# A nanobody against the chi subunit of DNA polymerase III

The target was the chi subunit of DNA polymerase III from Gammaproteobacteria, and the binder was a nanobody. All structures and binding outcomes described here were computed, not measured.

Target sequence: MTKVSFYILATTDPLDRQQFACRLAEKAYLKGHQVFIHTEDQTQSEAMDQALWAFRPDSFVPHQILATDDEIKAPVLISHENTAPPKLMDVLINLNPVQPLFFSQFERLAEIINGDEEIKKQGRVRYQFYKDRGYHLDTHQINN

Starting nanobody: EVQLVESGGGLVQAGGSLRLSCVASGITVSGRVMAWYRQPPGNERDWVATIAKRGTKYADSVKGRFTVSRDNAKNTLYLQMNSLEPEDTATYYCWDALLRIWGQGTLVTVSS

The two are predicted to dock like this:
Amino acid sequence: MTKVSFYILATTDPLDRQQFACRLAEKAYLKGHQVFIHTEDQTQSEAMDQALWAFRPDSFVPHQILATDDEIKAPVLISHENTAPPKLMDVLINLNPVQPLFFSQFERLAEIINGDEEIKKQGRVRYQFYKDRGYHLDTHQINN
Amino acid sequence: EVQLVESGGGLVQAGGSLRLSCVASGITVSGRVMAWYRQPPGNERDWVATIAKRGTKYADSVKGRFTVSRDNAKNTLYLQMNSLEPEDTATYYCWDALLRIWGQGTLVTVSS
Repeated sequence: MTKVSFYILATTDPLDRQQFACRLAEKAYLKGHQVFIHTEDQTQSEAMDQALWAFRPDSFVPHQILATDDEIKAPVLISHENTAPPKLMDVLINLNPVQPLFFSQFERLAEIINGDEEIKKQGRVRYQFYKDRGYHLDTHQINN
Repeated sequence: EVQLVESGGGLVQAGGSLRLSCVASGITVSGRVMAWYRQPPGNERDWVATIAKRGTKYADSVKGRFTVSRDNAKNTLYLQMNSLEPEDTATYYCWDALLRIWGQGTLVTVSS
């Protein structure tokens, strides 16, 4: 049963959510996990791709933007498509405001919320969705 | 069965050049995220360079001296090493990111 974690960032800057997603993806990758980063649109997917590329000067998080019907060639995938990846994966990192109905195919789900009022509002809707269905929920306050 | 087999290591004088090869079988190298790592004697394995569909990335210690490339027709990954220094002495490993598999390694020794 999927374990759900909410990460609450103190700022309203969208780059902070992006950077935190990079840190989570790196941590999960280093533990040997396969990671799916669910973005809002193609622009955010390209921003995440660039952020992971540049994330560390002396290491690399292997990643790929995955389009529909693409072959999986990296352990960290980025997609805004509202469809499950073609294989079972370990970690879903959600940046999309729309409820990712495929989330139950993952062992872990990370929701990244910041101080932006719309992100908080949409995050509360998804929080209630998981709570009403009896998923395990953790909340983590993240200081910058 | 997936295998990565490195070759091209050897003894070289400082300032010299070598080209390492990594021949893959069981996978097609095209478009995959693959990397070179190195393990200096008695030390941990360090990242050297990555090749991906997007491009290539290098550790600061080898930038400008090393070039990673691949030949899809030969299913082979290369590491061109120029201006070699004694600090480059290590066993060099080819690695596939998706499958998390290593080759056997090839030893490079750079003498003063």

Residues are numbered sequentially along each chain, without an antibody numbering scheme.

The starting design lay across a site made largely of loops. Nanobody framework residue W47 rested on target D58, S59 and F60, while its D60 sat near the like charge of target D58. In CDR2, T50 met target F60, A52 met target W53, and R54 formed a salt bridge with target D49. Nanobody K57 hydrogen-bonded to the target backbone at W53, R56 and S59.

Nanobody V33, W95 and A97 gathered around target P62, and S30 and R32 of CDR1 met target K73. In CDR3, L98 lay against target I72, K73 and A74, and R100 hydrogen-bonded to the backbone of target Y29 and H33.

Each design was made from, and compared with, the best one so far, called the template. Substitutions are all in the nanobody and were carried forward only where stated.

## 1. K57R+R100H

The predicted effect of K57R+R100H was strongly unfavorable for binding. No reliable pose emerged. Both original side chains had donated hydrogen bonds to the target backbone, which demands the right reach and angle. Arginine has a broader tip than lysine, and histidine is much shorter than arginine, so either substitution could have disturbed an anchor.

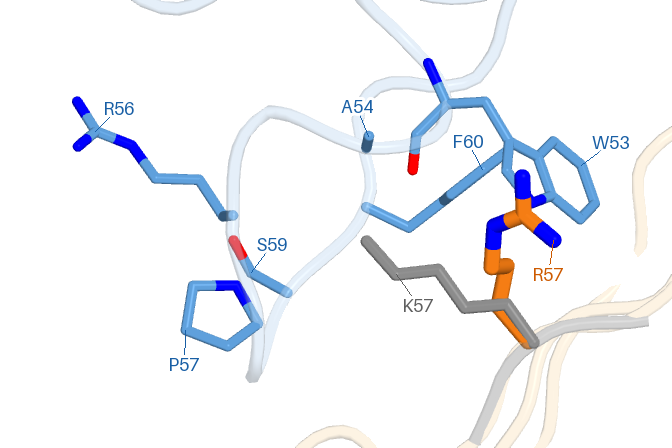
K57R, with the variant laid onto the earlier pose, showing the old side chain in gray, the new in orange and target residues including W53, R56, S59 and F60 in blue. In every panel, a dashed line is a polar contact in that particular model; the description keeps to bonds found in a majority of the models.

## 2. L98M

With L98M, the binder was expected to bind much less tightly. The leucine had fitted against target I72, K73 and A74, whereas the variant could not be placed with confidence. Methionine is also hydrophobic but is unbranched and more flexible, which suggests that shape mattered here as well as nonpolar character.

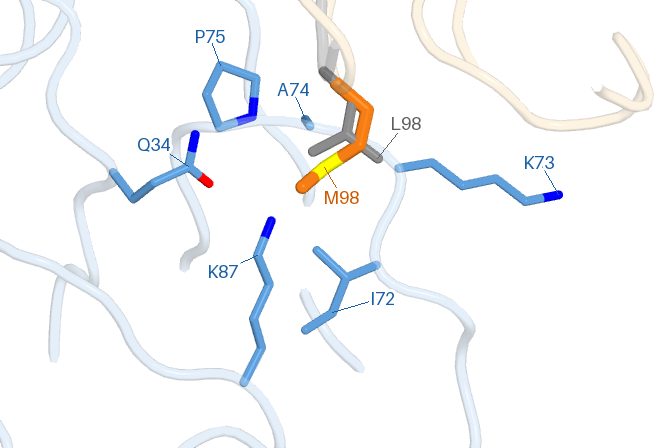
L98M with target I72, K73 and A74.

## 3. G55V+T56V

Judged against the template, the G55V+T56V variant's modelled hold on the target was far looser. Both CDR2 residues had only grazed target W53, so lost contacts hardly explain why no dependable pose remained. Valine, branched close to the backbone, may have strained the loop where glycine had been, but the two substitutions were not separated.

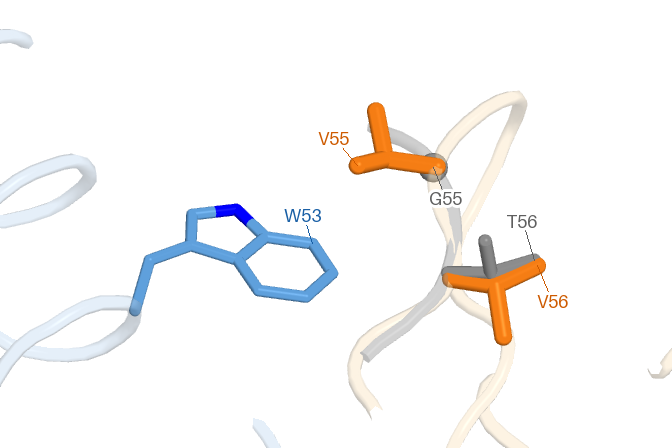
G55V+T56V beside target W53.

## 4. V33F

V33F amounted to a neutral change in predicted binding. The valine in CDR1 had contacted target P62, and the phenylalanine also reached target W53, F60 and H63. Nanobody A35 and L98 picked up contacts too, while K57 lost its packing against target F60. The ring may simply have traded one useful contact for others, giving a broader footprint with no net benefit.

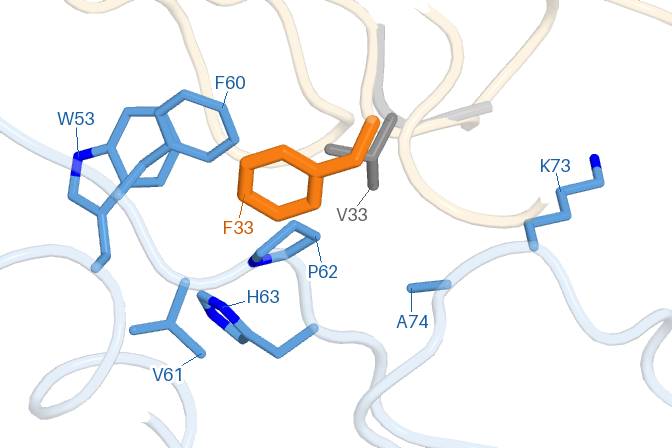
V33F among target W53, F60, P62 and H63.

## 5. T50Y+A52L

The computed effect of T50Y+A52L was unfavorable for binding. The nanobody adopted a different pose. Its Y50 met both target W53 and F60, where threonine had met only F60, and position 52 moved from target W53 to D58 and F60. Two enlarged side chains in this part of CDR2 probably could not fit the original arrangement.

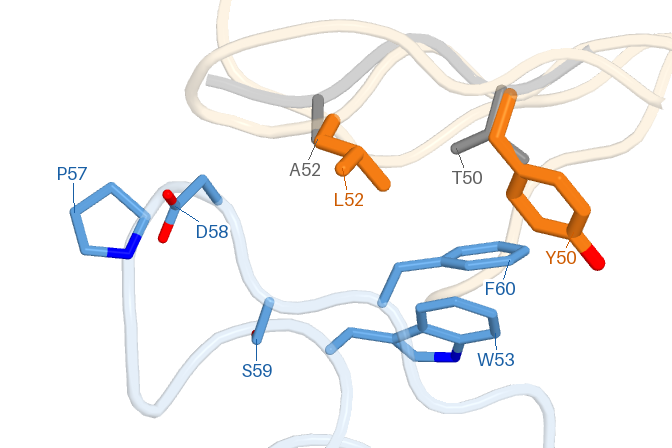
T50Y+A52L with target W53, D58 and F60, the old binder laid onto the new pose.

## 6. G55R+Y58F

With G55R+Y58F, the binder was expected to bind more tightly. Where glycine had scarcely reached target W53, the arginine packed against that ring and formed a salt bridge with target D49, taking over both roles from nanobody R54. Arginine suits such a spot because it can lie along an aromatic face while presenting its charge to a carboxylate.

Nanobody position 58 only brushed target P57, before and after. Target F60 gained contacts with nanobody A35 and W95 and lost one with K57. The arginine was the likelier contributor, although this pair could not establish that. Both substitutions entered the template.

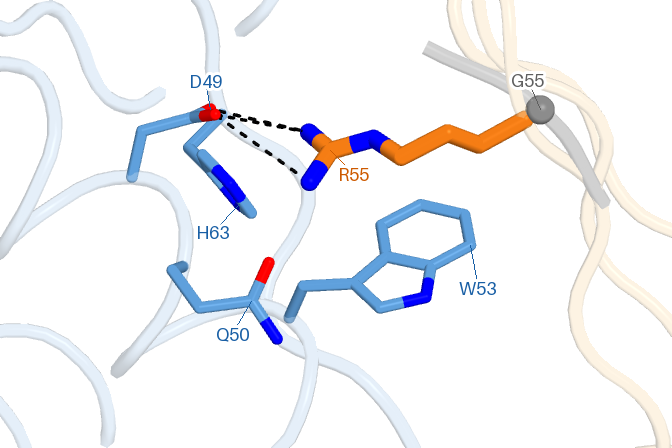
G55R with target D49, Q50, W53 and H63.

## 7. A52V

The A52V variant's predicted hold was neither firmer nor looser than the template's. Valine kept the alanine's contact with target W53 and added F60, against which nanobody K57 also packed again. However, nanobody A35 left target F60, and S30 and R32 lost their interactions with target K73. These gains and losses apparently balanced.

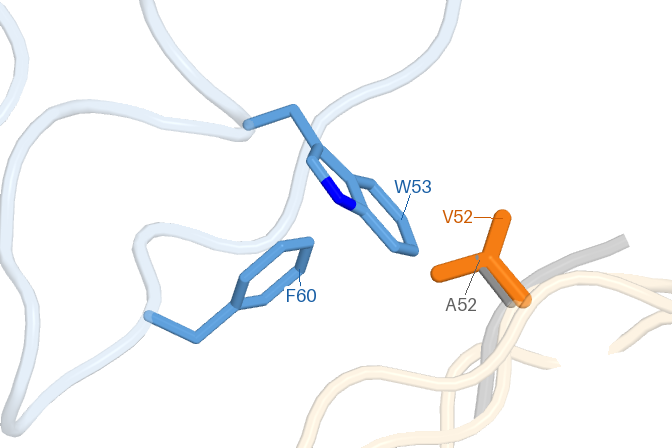
A52V against target W53 and F60.

## 8. T50M+R55F

T50M+R55F was a major setback in predicted binding. The calculation gave no trustworthy pose. Phenylalanine could not reproduce the arginine's salt bridge to target D49, and methionine put a longer chain where threonine had sat against target F60. Either could have been responsible.

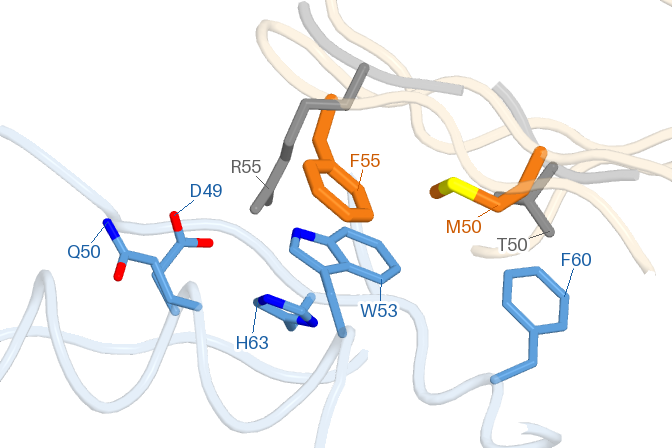
T50M+R55F with target D49, W53 and F60.

## 9. W95Q

The modelled effect of W95Q was favorable for binding. The tryptophan at the base of CDR3 had packed against target Y29 and F60, whereas glutamine made only glancing contact with Y29. Nanobody K57 regained its packing on target F60 but lost its hydrogen bond to the S59 backbone, and nanobody A35 left target F60.

The contacts alone do not explain the gain. One possibility is that the bulky ring had crowded the interface and a slimmer side chain let its neighbors settle. W95Q was carried forward in the template.

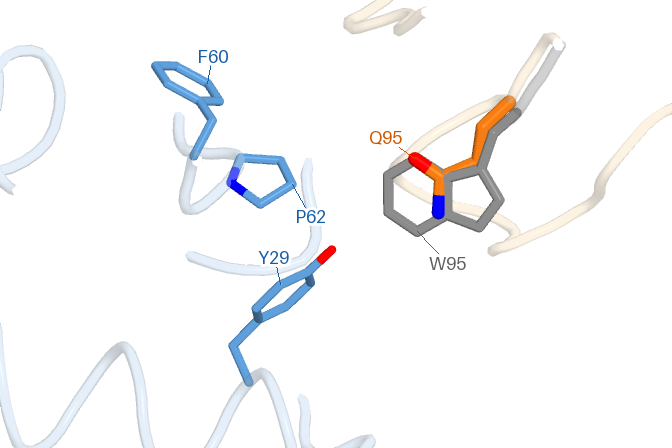
W95Q with target Y29, F60 and P62.

## 10. L98F

With L98F, the binder was expected to bind far less tightly. Phenylalanine met the same target residues as leucine, I72, K73 and A74, so the loss was not a matter of missing partners. As with methionine, shape is a plausible cause, since a flat ring cannot fill a space in the way a compact, forked side chain does.

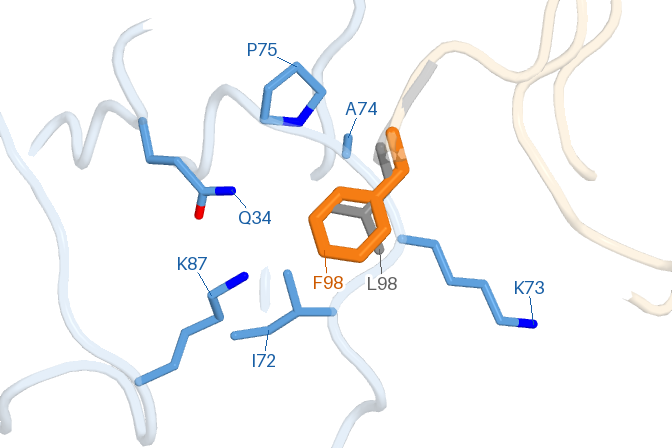
L98F beside target I72, K73 and A74.

## 11. T56A

Against the template, the T56A variant's computed hold was about equally firm. Threonine and alanine both lay at the fringe of target W53. The hydroxyl and methyl groups that were removed seem to have contributed little, and the template kept its threonine.

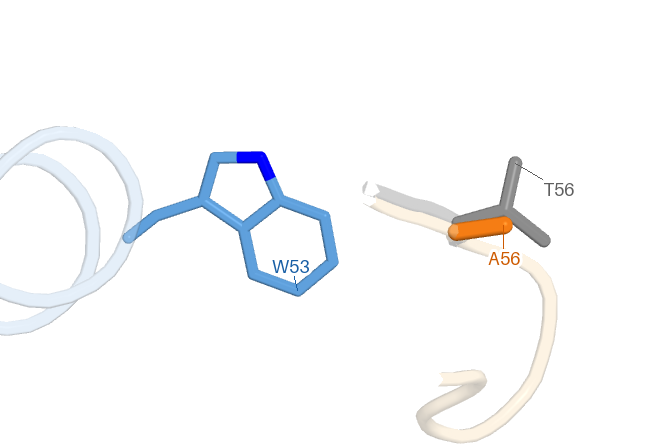
T56A near target W53.

## 12. F58Q+L98F

F58Q+L98F was a setback in predicted binding. Nanobody position 58 gave up its faint contact with target P57, while F98 again lay on target I72, K73 and A74. Nanobody D60 was no longer close to target D58. Relief of that repulsion might explain why the loss was milder than with L98F alone, but F58Q was never tested by itself.

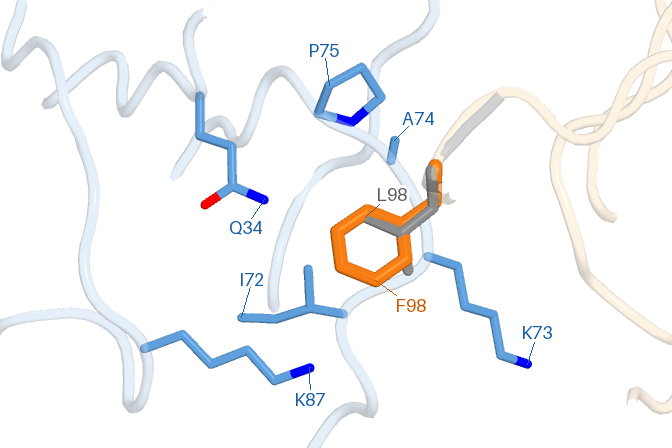
L98F, from the F58Q+L98F design, with target I72, K73 and A74.

## 13. G31D+R100K

The predicted effect of G31D+R100K was strongly unfavorable for binding. No convincing pose was found. Lysine preserved the charge at position 100 but lacked the multiple donor nitrogens of the arginine, which had bonded to the backbone of target Y29 and H33. Aspartate, meanwhile, replaced a flexible CDR1 glycine that had just skimmed target K73. The loss could have come from either the anchor or the loop.

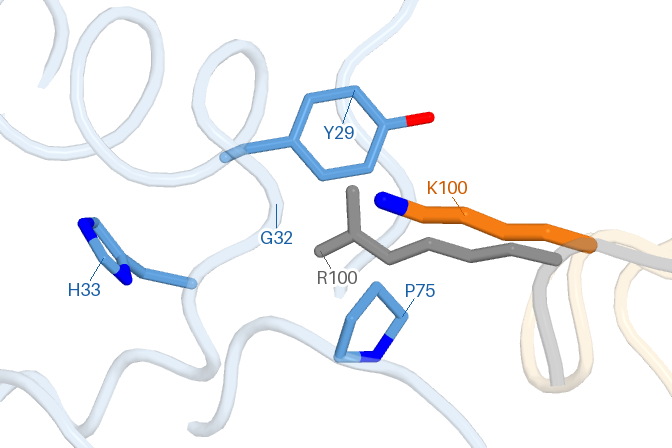
R100K with target Y29, G32 and H33.

## 14. S30Y+L98Y

With S30Y+L98Y, the binder was expected to bind much more weakly. Nanobody position 30 remained marginal to target K73. Its Y98 retained the contacts with target I72, K73 and A74 and added a hydrogen bond to target K87, which did not rescue the design. The result agreed with a poor fit for rings at position 98, although S30Y may have contributed.

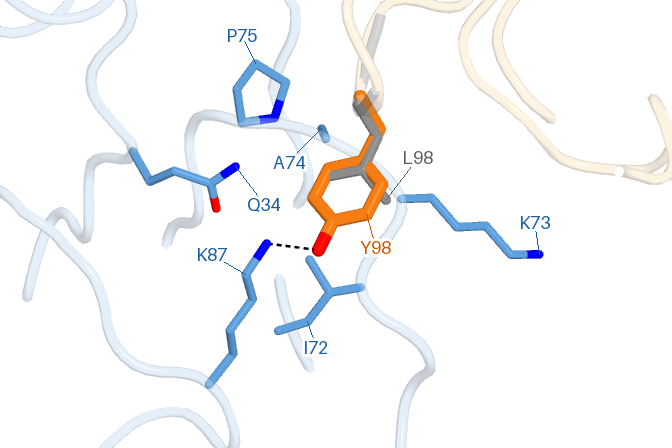
L98Y with target I72, K73, A74 and K87.

## 15. T50V

Relative to the template, the T50V variant's modelled hold was looser. Valine has nearly the shape of threonine, with a methyl in place of the hydroxyl, and it contacted target W53 as well as F60. Nanobody K57 recovered its bond to the target S59 backbone but stopped packing on F60. The small, partly polar threonine may have been a better neighbor for that lysine.

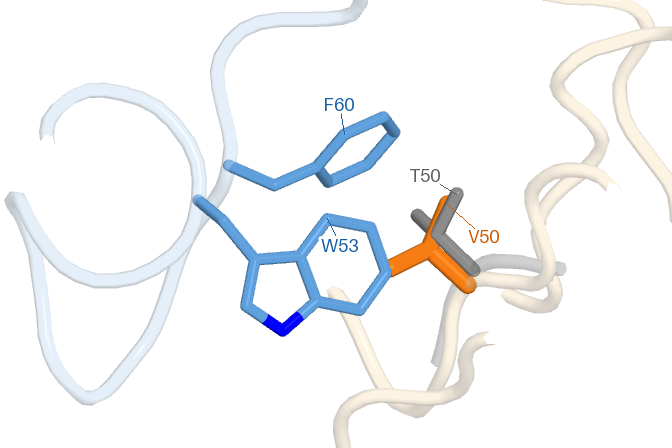
T50V against target W53 and F60.

## 16. R55N

R55N was a large setback in predicted binding. Asparagine still packed on target W53, but the short, neutral side chain could not keep the salt bridge to target D49. Nanobody K57 regained its bond to the target S59 backbone without making up the difference. This single substitution supported the inference that a long, positive side chain was valuable at position 55.

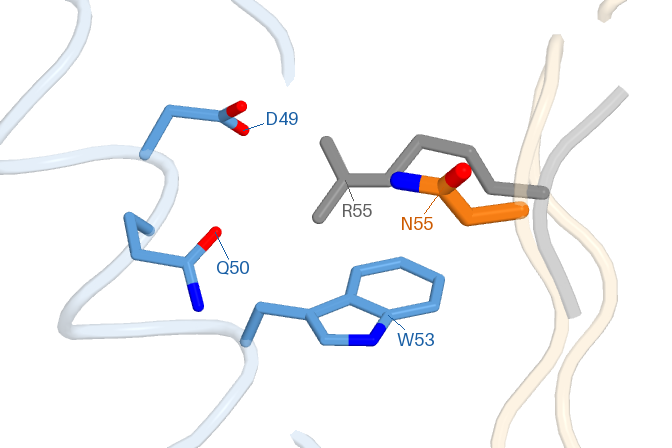
R55N with target D49, Q50 and W53.

## 17. T56Y+L98E

The computed effect of T56Y+L98E was strongly unfavorable for binding. The complex could not be modelled reliably. Glutamate put a charge where leucine had made nonpolar contacts, and nearby target K73 evidently offered no rescue. Tyrosine added bulk at the edge of target W53, so neither substitution could be singled out.

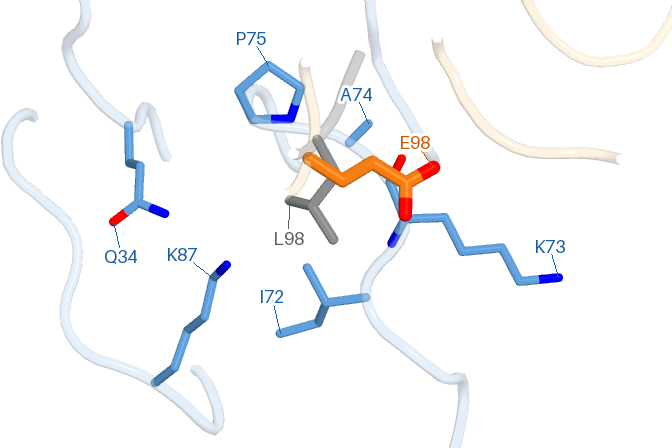
L98E with target I72, K73, A74 and K87.

## What the target asks of a binder

The best design overall was design 9, carrying G55R+Y58F+W95Q. It was predicted to bind far better than the starting nanobody, with a confidently modelled interface.

Final nanobody: EVQLVESGGGLVQAGGSLRLSCVASGITVSGRVMAWYRQPPGNERDWVATIAKRRTKFADSVKGRFTVSRDNAKNTLYLQMNSLEPEDTATYYCQDALLRIWGQGTLVTVSS

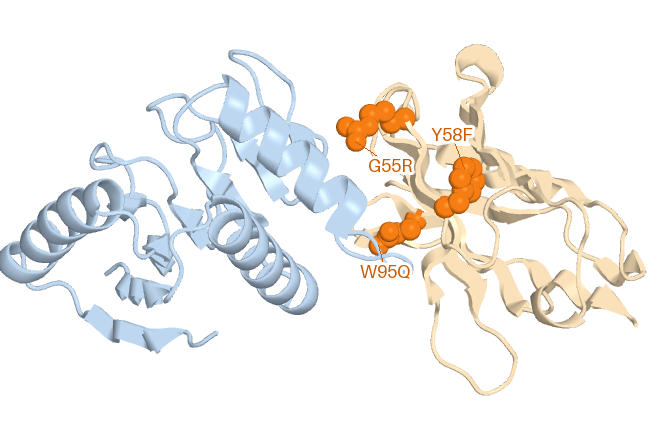
The whole final complex, with the target in pale blue, the binder in pale orange and the side chains that differ from the start as orange spheres.

The predictions favored a nanobody with three basic anchors: R55 spanning target D49 and W53, K57 bonding to the backbone of target W53 and R56, and R100 bonding to the backbone of target Y29 and H33. The evidence was most direct for R55, since the other two were changed only in pairs.

They also favored modest side chains at the packing positions: leucine at 98 against target I72, K73 and A74, threonine at 50 against target F60, and glutamine over tryptophan at 95. Nanobody W47 on target D58 to F60 and A97 on target P62 completed the interface but were never varied. Phenylalanine at nanobody position 33, valine at 52 and alanine at 56 were tolerated without benefit.

The changes to avoid, on these predictions, were replacing the nanobody's L98, removing the charge at 55, and making position 50 larger or more hydrophobic. Extra contacts were no guide in themselves, as several designs touched more of the target with no gain in predicted binding.